# Designing a nanobody against PTS sugar transporter subunit IIA

Our target is PTS sugar transporter subunit IIA from an unclassified Phyllobacterium.

Target sequence: MKLNDYIRPDNVAIDLNAVTKSHLFQLLAAKAALITKVPGDEIQRALLKREELGSTGIGHGVAIPHTRMGGIETPTAILVRLRQPIDFDSIDEAPVDIMLMLLTPTTEPNQHLNVLACFSRRLGAAGVLGRMRSATTARALHDCIASKA

Starting nanobody, numbered sequentially along the chain: QVQLVESGGGSVQAGGSLRLSCAASGKFLFLLIWGWFRQAPGKEREGVAALLPLVVETYYADSVKGRFTVSLDNAKNTVYLQMNSLKPEDTALYYCAASEVLTAEVWVRERYGYWGQGTQVTVSA

Every structure and binding effect here is predicted, and none is measured.

## CDR1, CDR2 and the edge of CDR3

In trial 1 we make F30L+L52D, and predicted affinity is far lower than for the parent sequence, our best design so far. Binder F30 lies against target I58 and I91, and binder L52 against target L113. The variant has no reliable pose, so we can only infer that a smaller side chain at 30, or a charge beside a leucine, weakens hydrophobic packing.

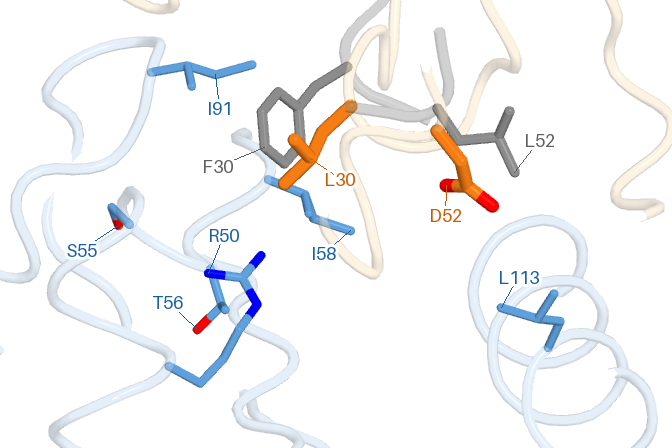
F30L+L52D near target I58, I91 and L113, with old side chains gray, new ones orange and target residues blue. Throughout, dashed lines are the polar contacts of just the one model drawn; the text counts only contacts that most of the models share.

Trial 2, F28T+V55S+V101R, gives a far worse predicted binder. In the parent sequence, F28 rests on target I58 and H60, V55 rests on target L113, and V101 makes no lasting contact. All three replacements add polarity, but the variant cannot be placed with confidence, and we cannot tell which matters.

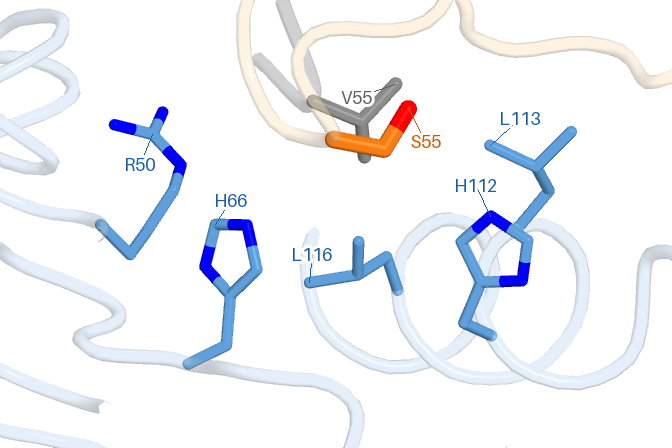
V55S near target H112, L113 and L116.

For trial 3, F28N+L52M+T103S, the computed verdict is roughly neutral. N28 merely brushes target H60, giving up the ring's packing. M52, still hydrophobic, keeps the contact with target L113, which S103 grazes just as T103 does. The ring at 28 seems dispensable here.

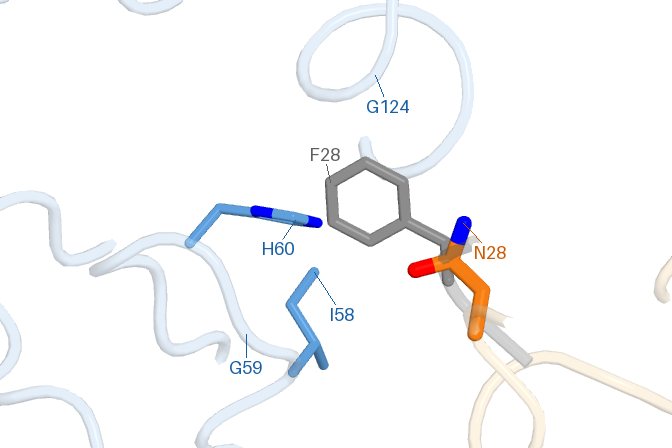
F28N near target I58, G59 and H60.

The bottom line on trial 4, F28T+E105K, is that predicted binding hardly changes. T28 trades packing for a backbone hydrogen bond to target H60, and neither residue at 105 holds a contact. Binder L54 gains target T56 and I58, while binder F30 and L31 lose some packing, so the changes may cancel.

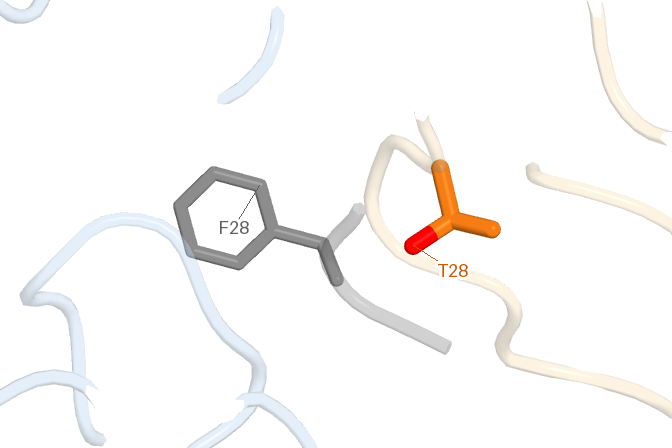
F28T, with the old binder overlaid on the new pose and no target residue near enough to draw.

With F30I+L52G+A104Q, trial 5 has far lower predicted affinity. We remove the ring that meets target I58 and I91, strip away the side chain that meets target L113, and enlarge the alanine beside target N110. No dependable pose emerges, and lost hydrophobic surface is one plausible reason.

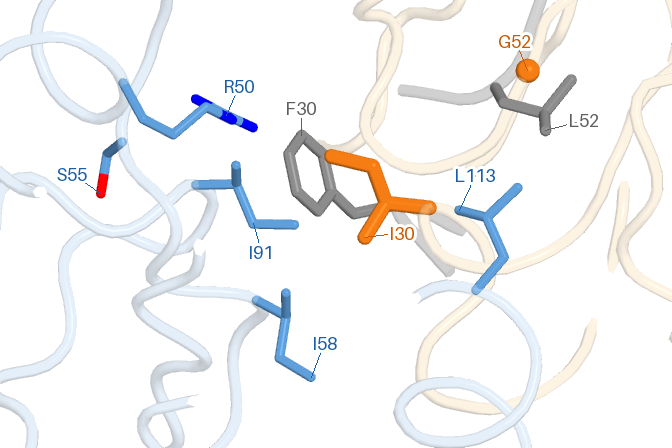
F30I+L52G near target I58, I91 and L113.

Trial 6 is L52D+P53W, predicted to bind the target far worse. Again a charge replaces the leucine against target L113, while a bulky tryptophan replaces a proline that only skims target R50. Either might upset CDR2, but the modelled complex is too uncertain to say.

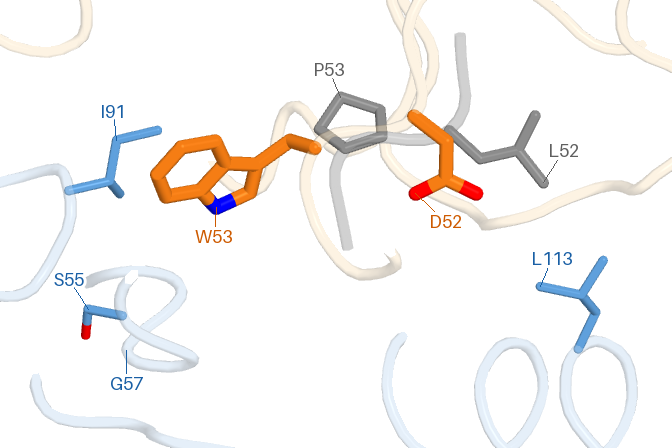
L52D+P53W near target S55, G57, I91 and L113.

In trial 7, P53I+L54F+L102G is computed to be strongly destabilizing for binding. Binder L54 sits against target H66 and L116, with backbone hydrogen bonds to target R50 and H66. Binder L102 covers L113, L116 and A117 on a target helix, which glycine has no side chain to do. Removing proline may also loosen CDR2, though we have no trustworthy pose to check.

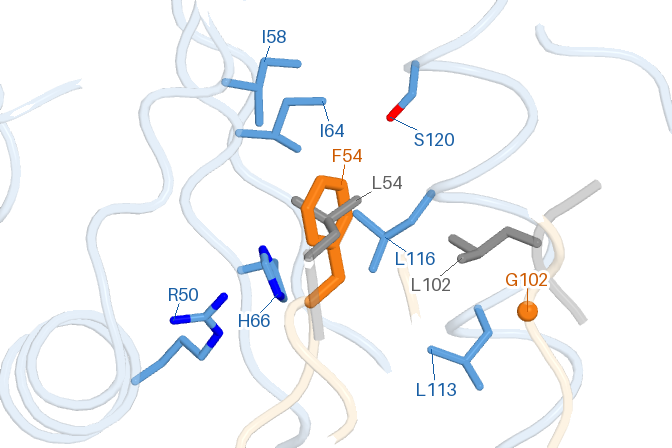
L54F+L102G near target R50, H66, L113 and L116.

Trial 8, L52F+A104T, comes down to much poorer predicted binding. Both side chains grow, one beside target L113 and the other beside target N110, and the placement again becomes uncertain. Phenylalanine is hydrophobic, so shape may be the problem, at either position.

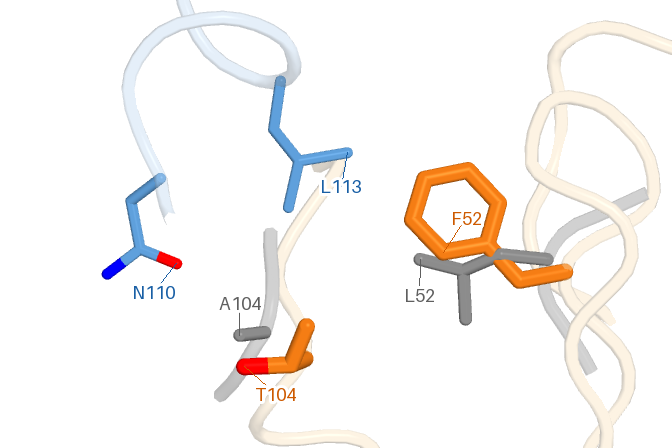
L52F+A104T near target N110 and L113.

## CDR1 and the body of CDR3

In trial 9, L29G+S99V has far higher predicted affinity and becomes the parent sequence. Neither old residue holds a target contact, nor does V99, but G29 makes a backbone hydrogen bond to target H60. The pose shifts: binder F28 swaps its packing for a backbone bond to that histidine, and binder F30 leaves target I91 and picks up G59 and H60. Glycine's flexibility may let CDR1 settle against this target loop, although we cannot separate its effect from that of V99.

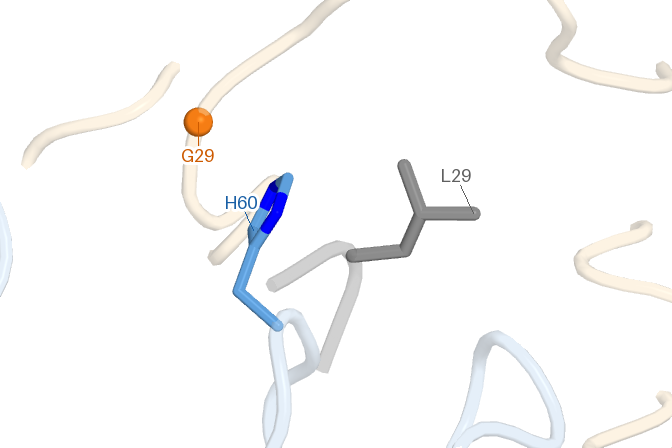
L29G near target H60, with the old binder overlaid on the new pose.

Trial 10, V101E+T103S+A104D, gives a better predicted binder, and we carry all three forward. Where V101 has no stable partner, E101 forms a salt bridge with target R121. S103 now grazes target L113, and D104 packs against it more fully than alanine does. The charge pair is an attractive explanation, but it is never tested alone.

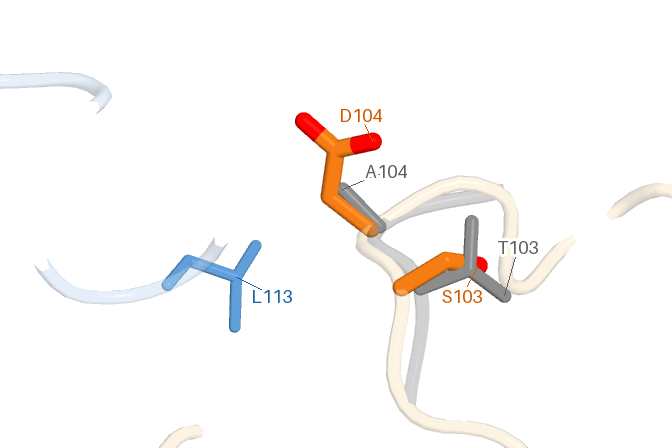
T103S+A104D near target L113.

The computed verdict on trial 11, F30W+L32K+L54Y+V55I, is strongly destabilizing. By now F30 nestles among target I58, G59, H60, V62, L123 and G124. W30 lies instead on target I91 and D92, and K32 keeps little of leucine's contact with target I58. Y54 adds hydrogen bonds to the backbone of target T56 and I64, and I55 reaches beyond target L113 to H66 and L116. Yet the pose shifts, and binder F28, G29 and P53 lose their backbone bonds. Apparently the new contacts cannot make up for a displaced CDR1.

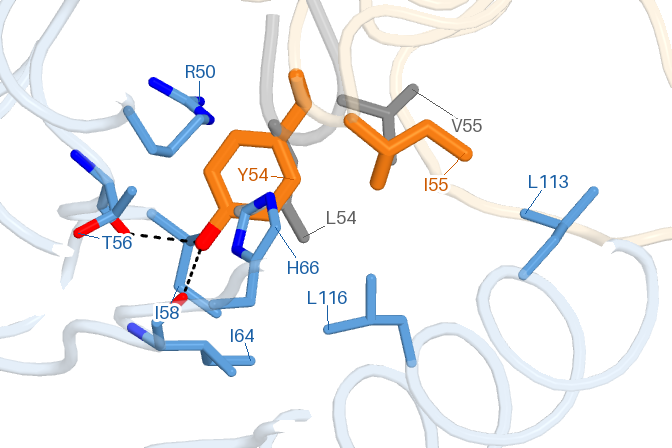
L54Y+V55I near target T56, I64, H66, L113 and L116.

The bottom line on trial 12, F28T+I33G+E100R+R109L, is improved predicted binding, so this is our new parent sequence. T28 only brushes target I91 and D92, and the bonds from binder positions 28 and 29 to target H60 disappear. Positions 33, 100 and 109 have no persistent target contact before or after. However, binder F30 gains a backbone-to-backbone hydrogen bond with target I58, and framework N74 bonds to the backbone of target D89 and rests on I91. The benefit seems indirect, perhaps through loop shape.

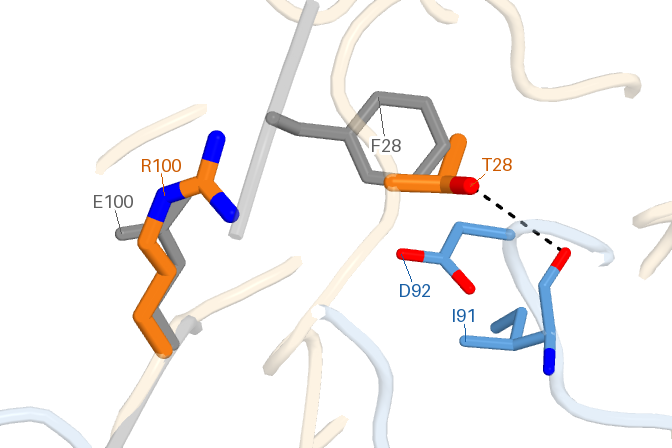
F28T+E100R with target I91 and D92, the old binder overlaid on the new pose.

## The hydrophobic contacts around target I58 and L113

In trial 13, F30M+L102I has lower predicted affinity. M30 keeps the backbone bond and the packing on target I58, H60 and V62, but loses G59, L123 and G124. I102 meets the same helix residues as leucine, though binder D104 slips off target L113. A flexible methionine probably fills the site less well than a flat ring.

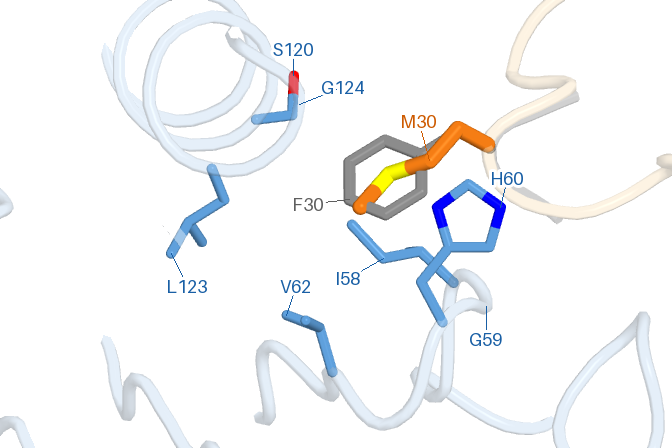
F30M near target I58, H60, V62, L123 and G124.

Trial 14, T28S+V56F+L102M, gives a far worse predicted binder. Locally, little changes: S28 still skims target D92, F56 keeps valine's contacts with target R50 and L53, and M102 keeps leucine's with the helix. Elsewhere, binder P53 loses its backbone bond to target R50, binder V55 leaves target L113, and binder N74 loses its bond to target D89. The altered shapes may be nudging their neighbors out of place.

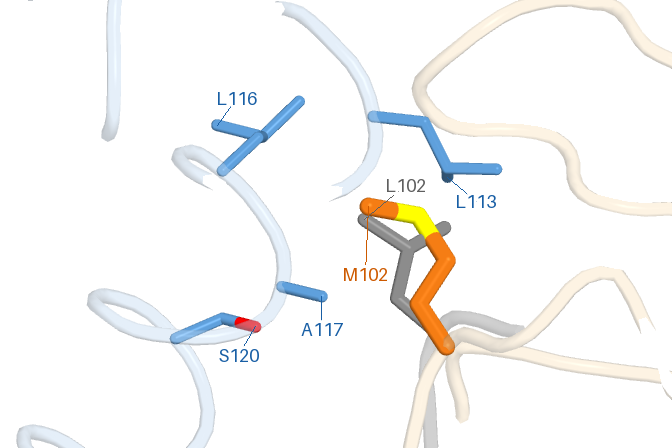
L102M near target L113, L116 and A117.

For trial 15, T28I+G29A+L32R+V55E, the computed verdict is a large loss of binding. I28 packs against target I91, and A29 against target G59 and H60, where the old residues make only glancing contact. R32 exchanges packing on target I58 for a hydrogen bond to target S120. E55 puts a charge against target L113 and L116, which is probably costly because leucines cannot replace the water it sheds. Binder N74 and D104 also lose their contacts.

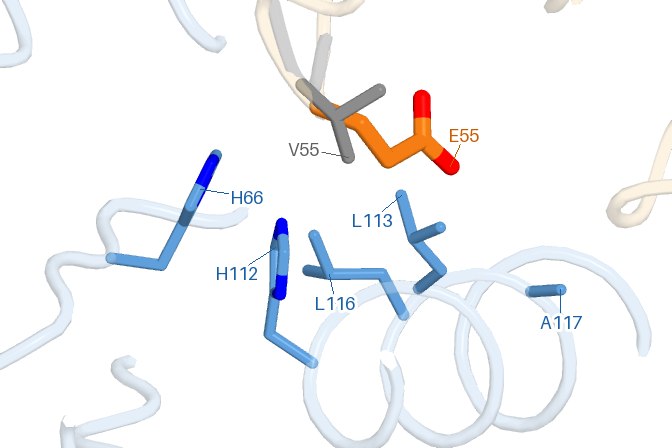
V55E near target H112, L113 and L116.

Trial 16, T28V+L32Y+L102F+D104V, comes down to far poorer predicted binding. V28 presses more closely on target I91 and D92, Y32 adds target S120 to its contact with I58, and F102 and V104 keep their predecessors' partners. Binder N74, however, loses target D89 and I91. As in trial 15, a more hydrophobic residue at 28 may be competing with it, but the contacts do not fully explain the drop.

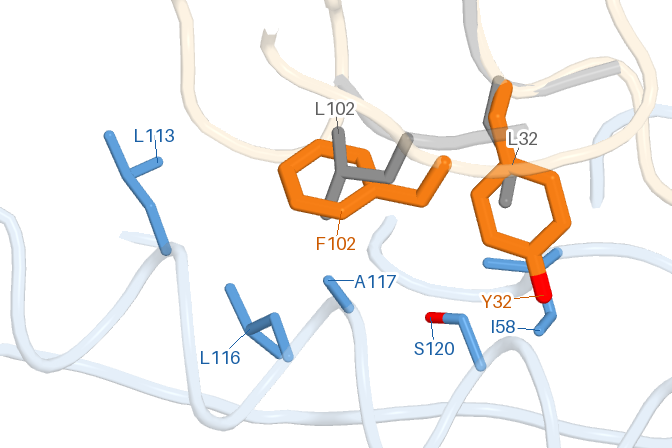
L32Y+L102F near target I58, L113, L116 and S120.

In trial 17, F30Y+L31F+L52M has far lower predicted affinity. Y30 loses the backbone bond to target I58 and the packing on V62 and L123, suggesting that its hydroxyl fits this nonpolar spot badly. F31 only grazes target I91, as leucine does, and M52 sits more firmly on target L113. The bond from binder N74 to target D89 goes again.

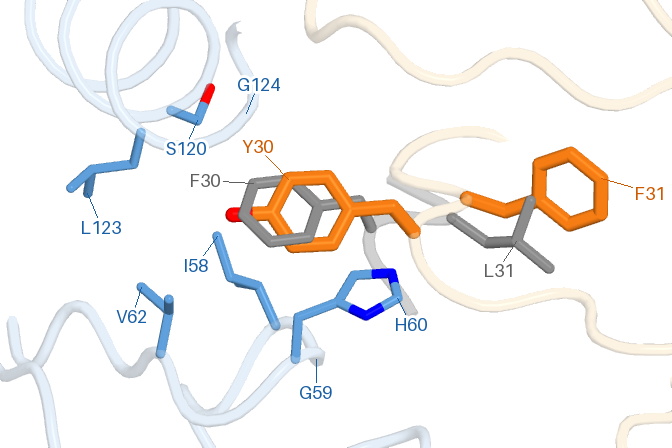
F30Y+L31F near target I58, H60, V62 and L123.

Trial 18, G29A+F30G, is predicted to bind the target far worse. A29 makes closer contact with target G59, H60 and D92. G30 retains the backbone bond to target I58 but none of the ring's packing, and binder N74 loses its bond to target D89. The backbone bond seems unable to stand in for the ring, though alanine at 29 may share the blame.

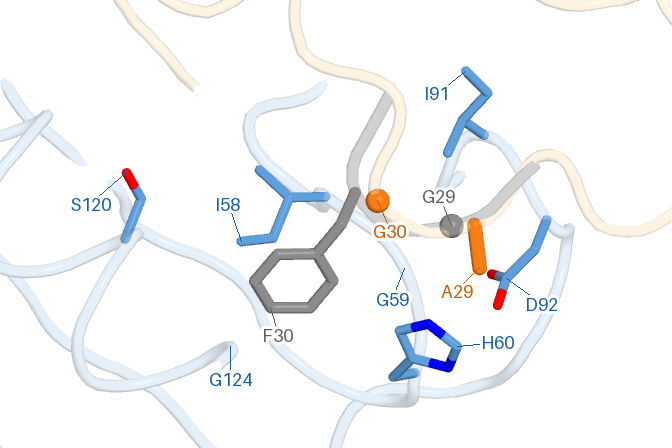
G29A+F30G near target I58, G59, H60 and G124.

## The whole interface

The best design is that of trial 12, which combines the replacements from trials 9, 10 and 12. It is predicted to bind far better than the starting nanobody, with a confidently modelled interface.

Final sequence: QVQLVESGGGSVQAGGSLRLSCAASGKTGFLLGWGWFRQAPGKEREGVAALLPLVVETYYADSVKGRFTVSLDNAKNTVYLQMNSLKPEDTALYYCAAVRELSDEVWVLERYGYWGQGTQVTVSA

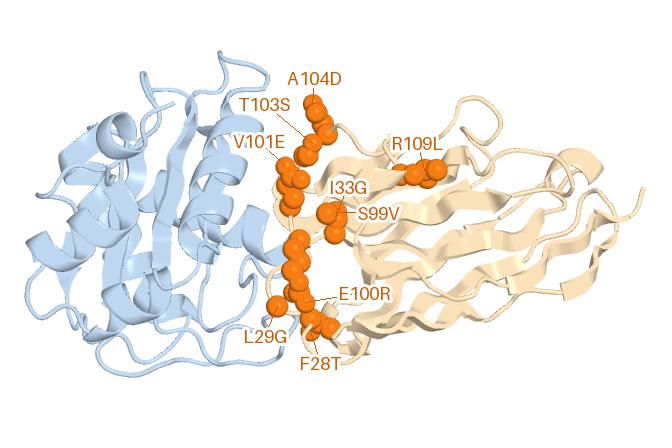
The final complex, with the target pale blue, the binder pale orange and side chains that differ from the start as orange spheres.

So what does this target want? The predictions favor phenylalanine at binder position 30, between the target's I58 to V62 stretch and its L123 and G124. They favor a neighboring glycine at 29, and leucine at 32 against target I58. Every design that replaces F30 fares worse, though each carries other replacements too.

In CDR2, they favor backbone bonds from P53 and L54 to target R50, and from L54 to target H66, supported by aliphatic side chains at 54, 55 and 56. Binder V55, L102 and D104 share target L113, and leucine is the preferred shape at 102, where it also covers target L116 and A117. Framework N74 and N77 hold the edge through bonds to the backbone of target D89 and I91. E101 is carried along, but its salt bridge is not among the final contacts.

The predictions argue against charge at binder positions 32, 52 and 55, and against extra bulk at 54, 56 and 102, although these replacements all come in combinations. Above all, they favor keeping the F30 packing and the backbone bonds intact over adding contacts at their expense.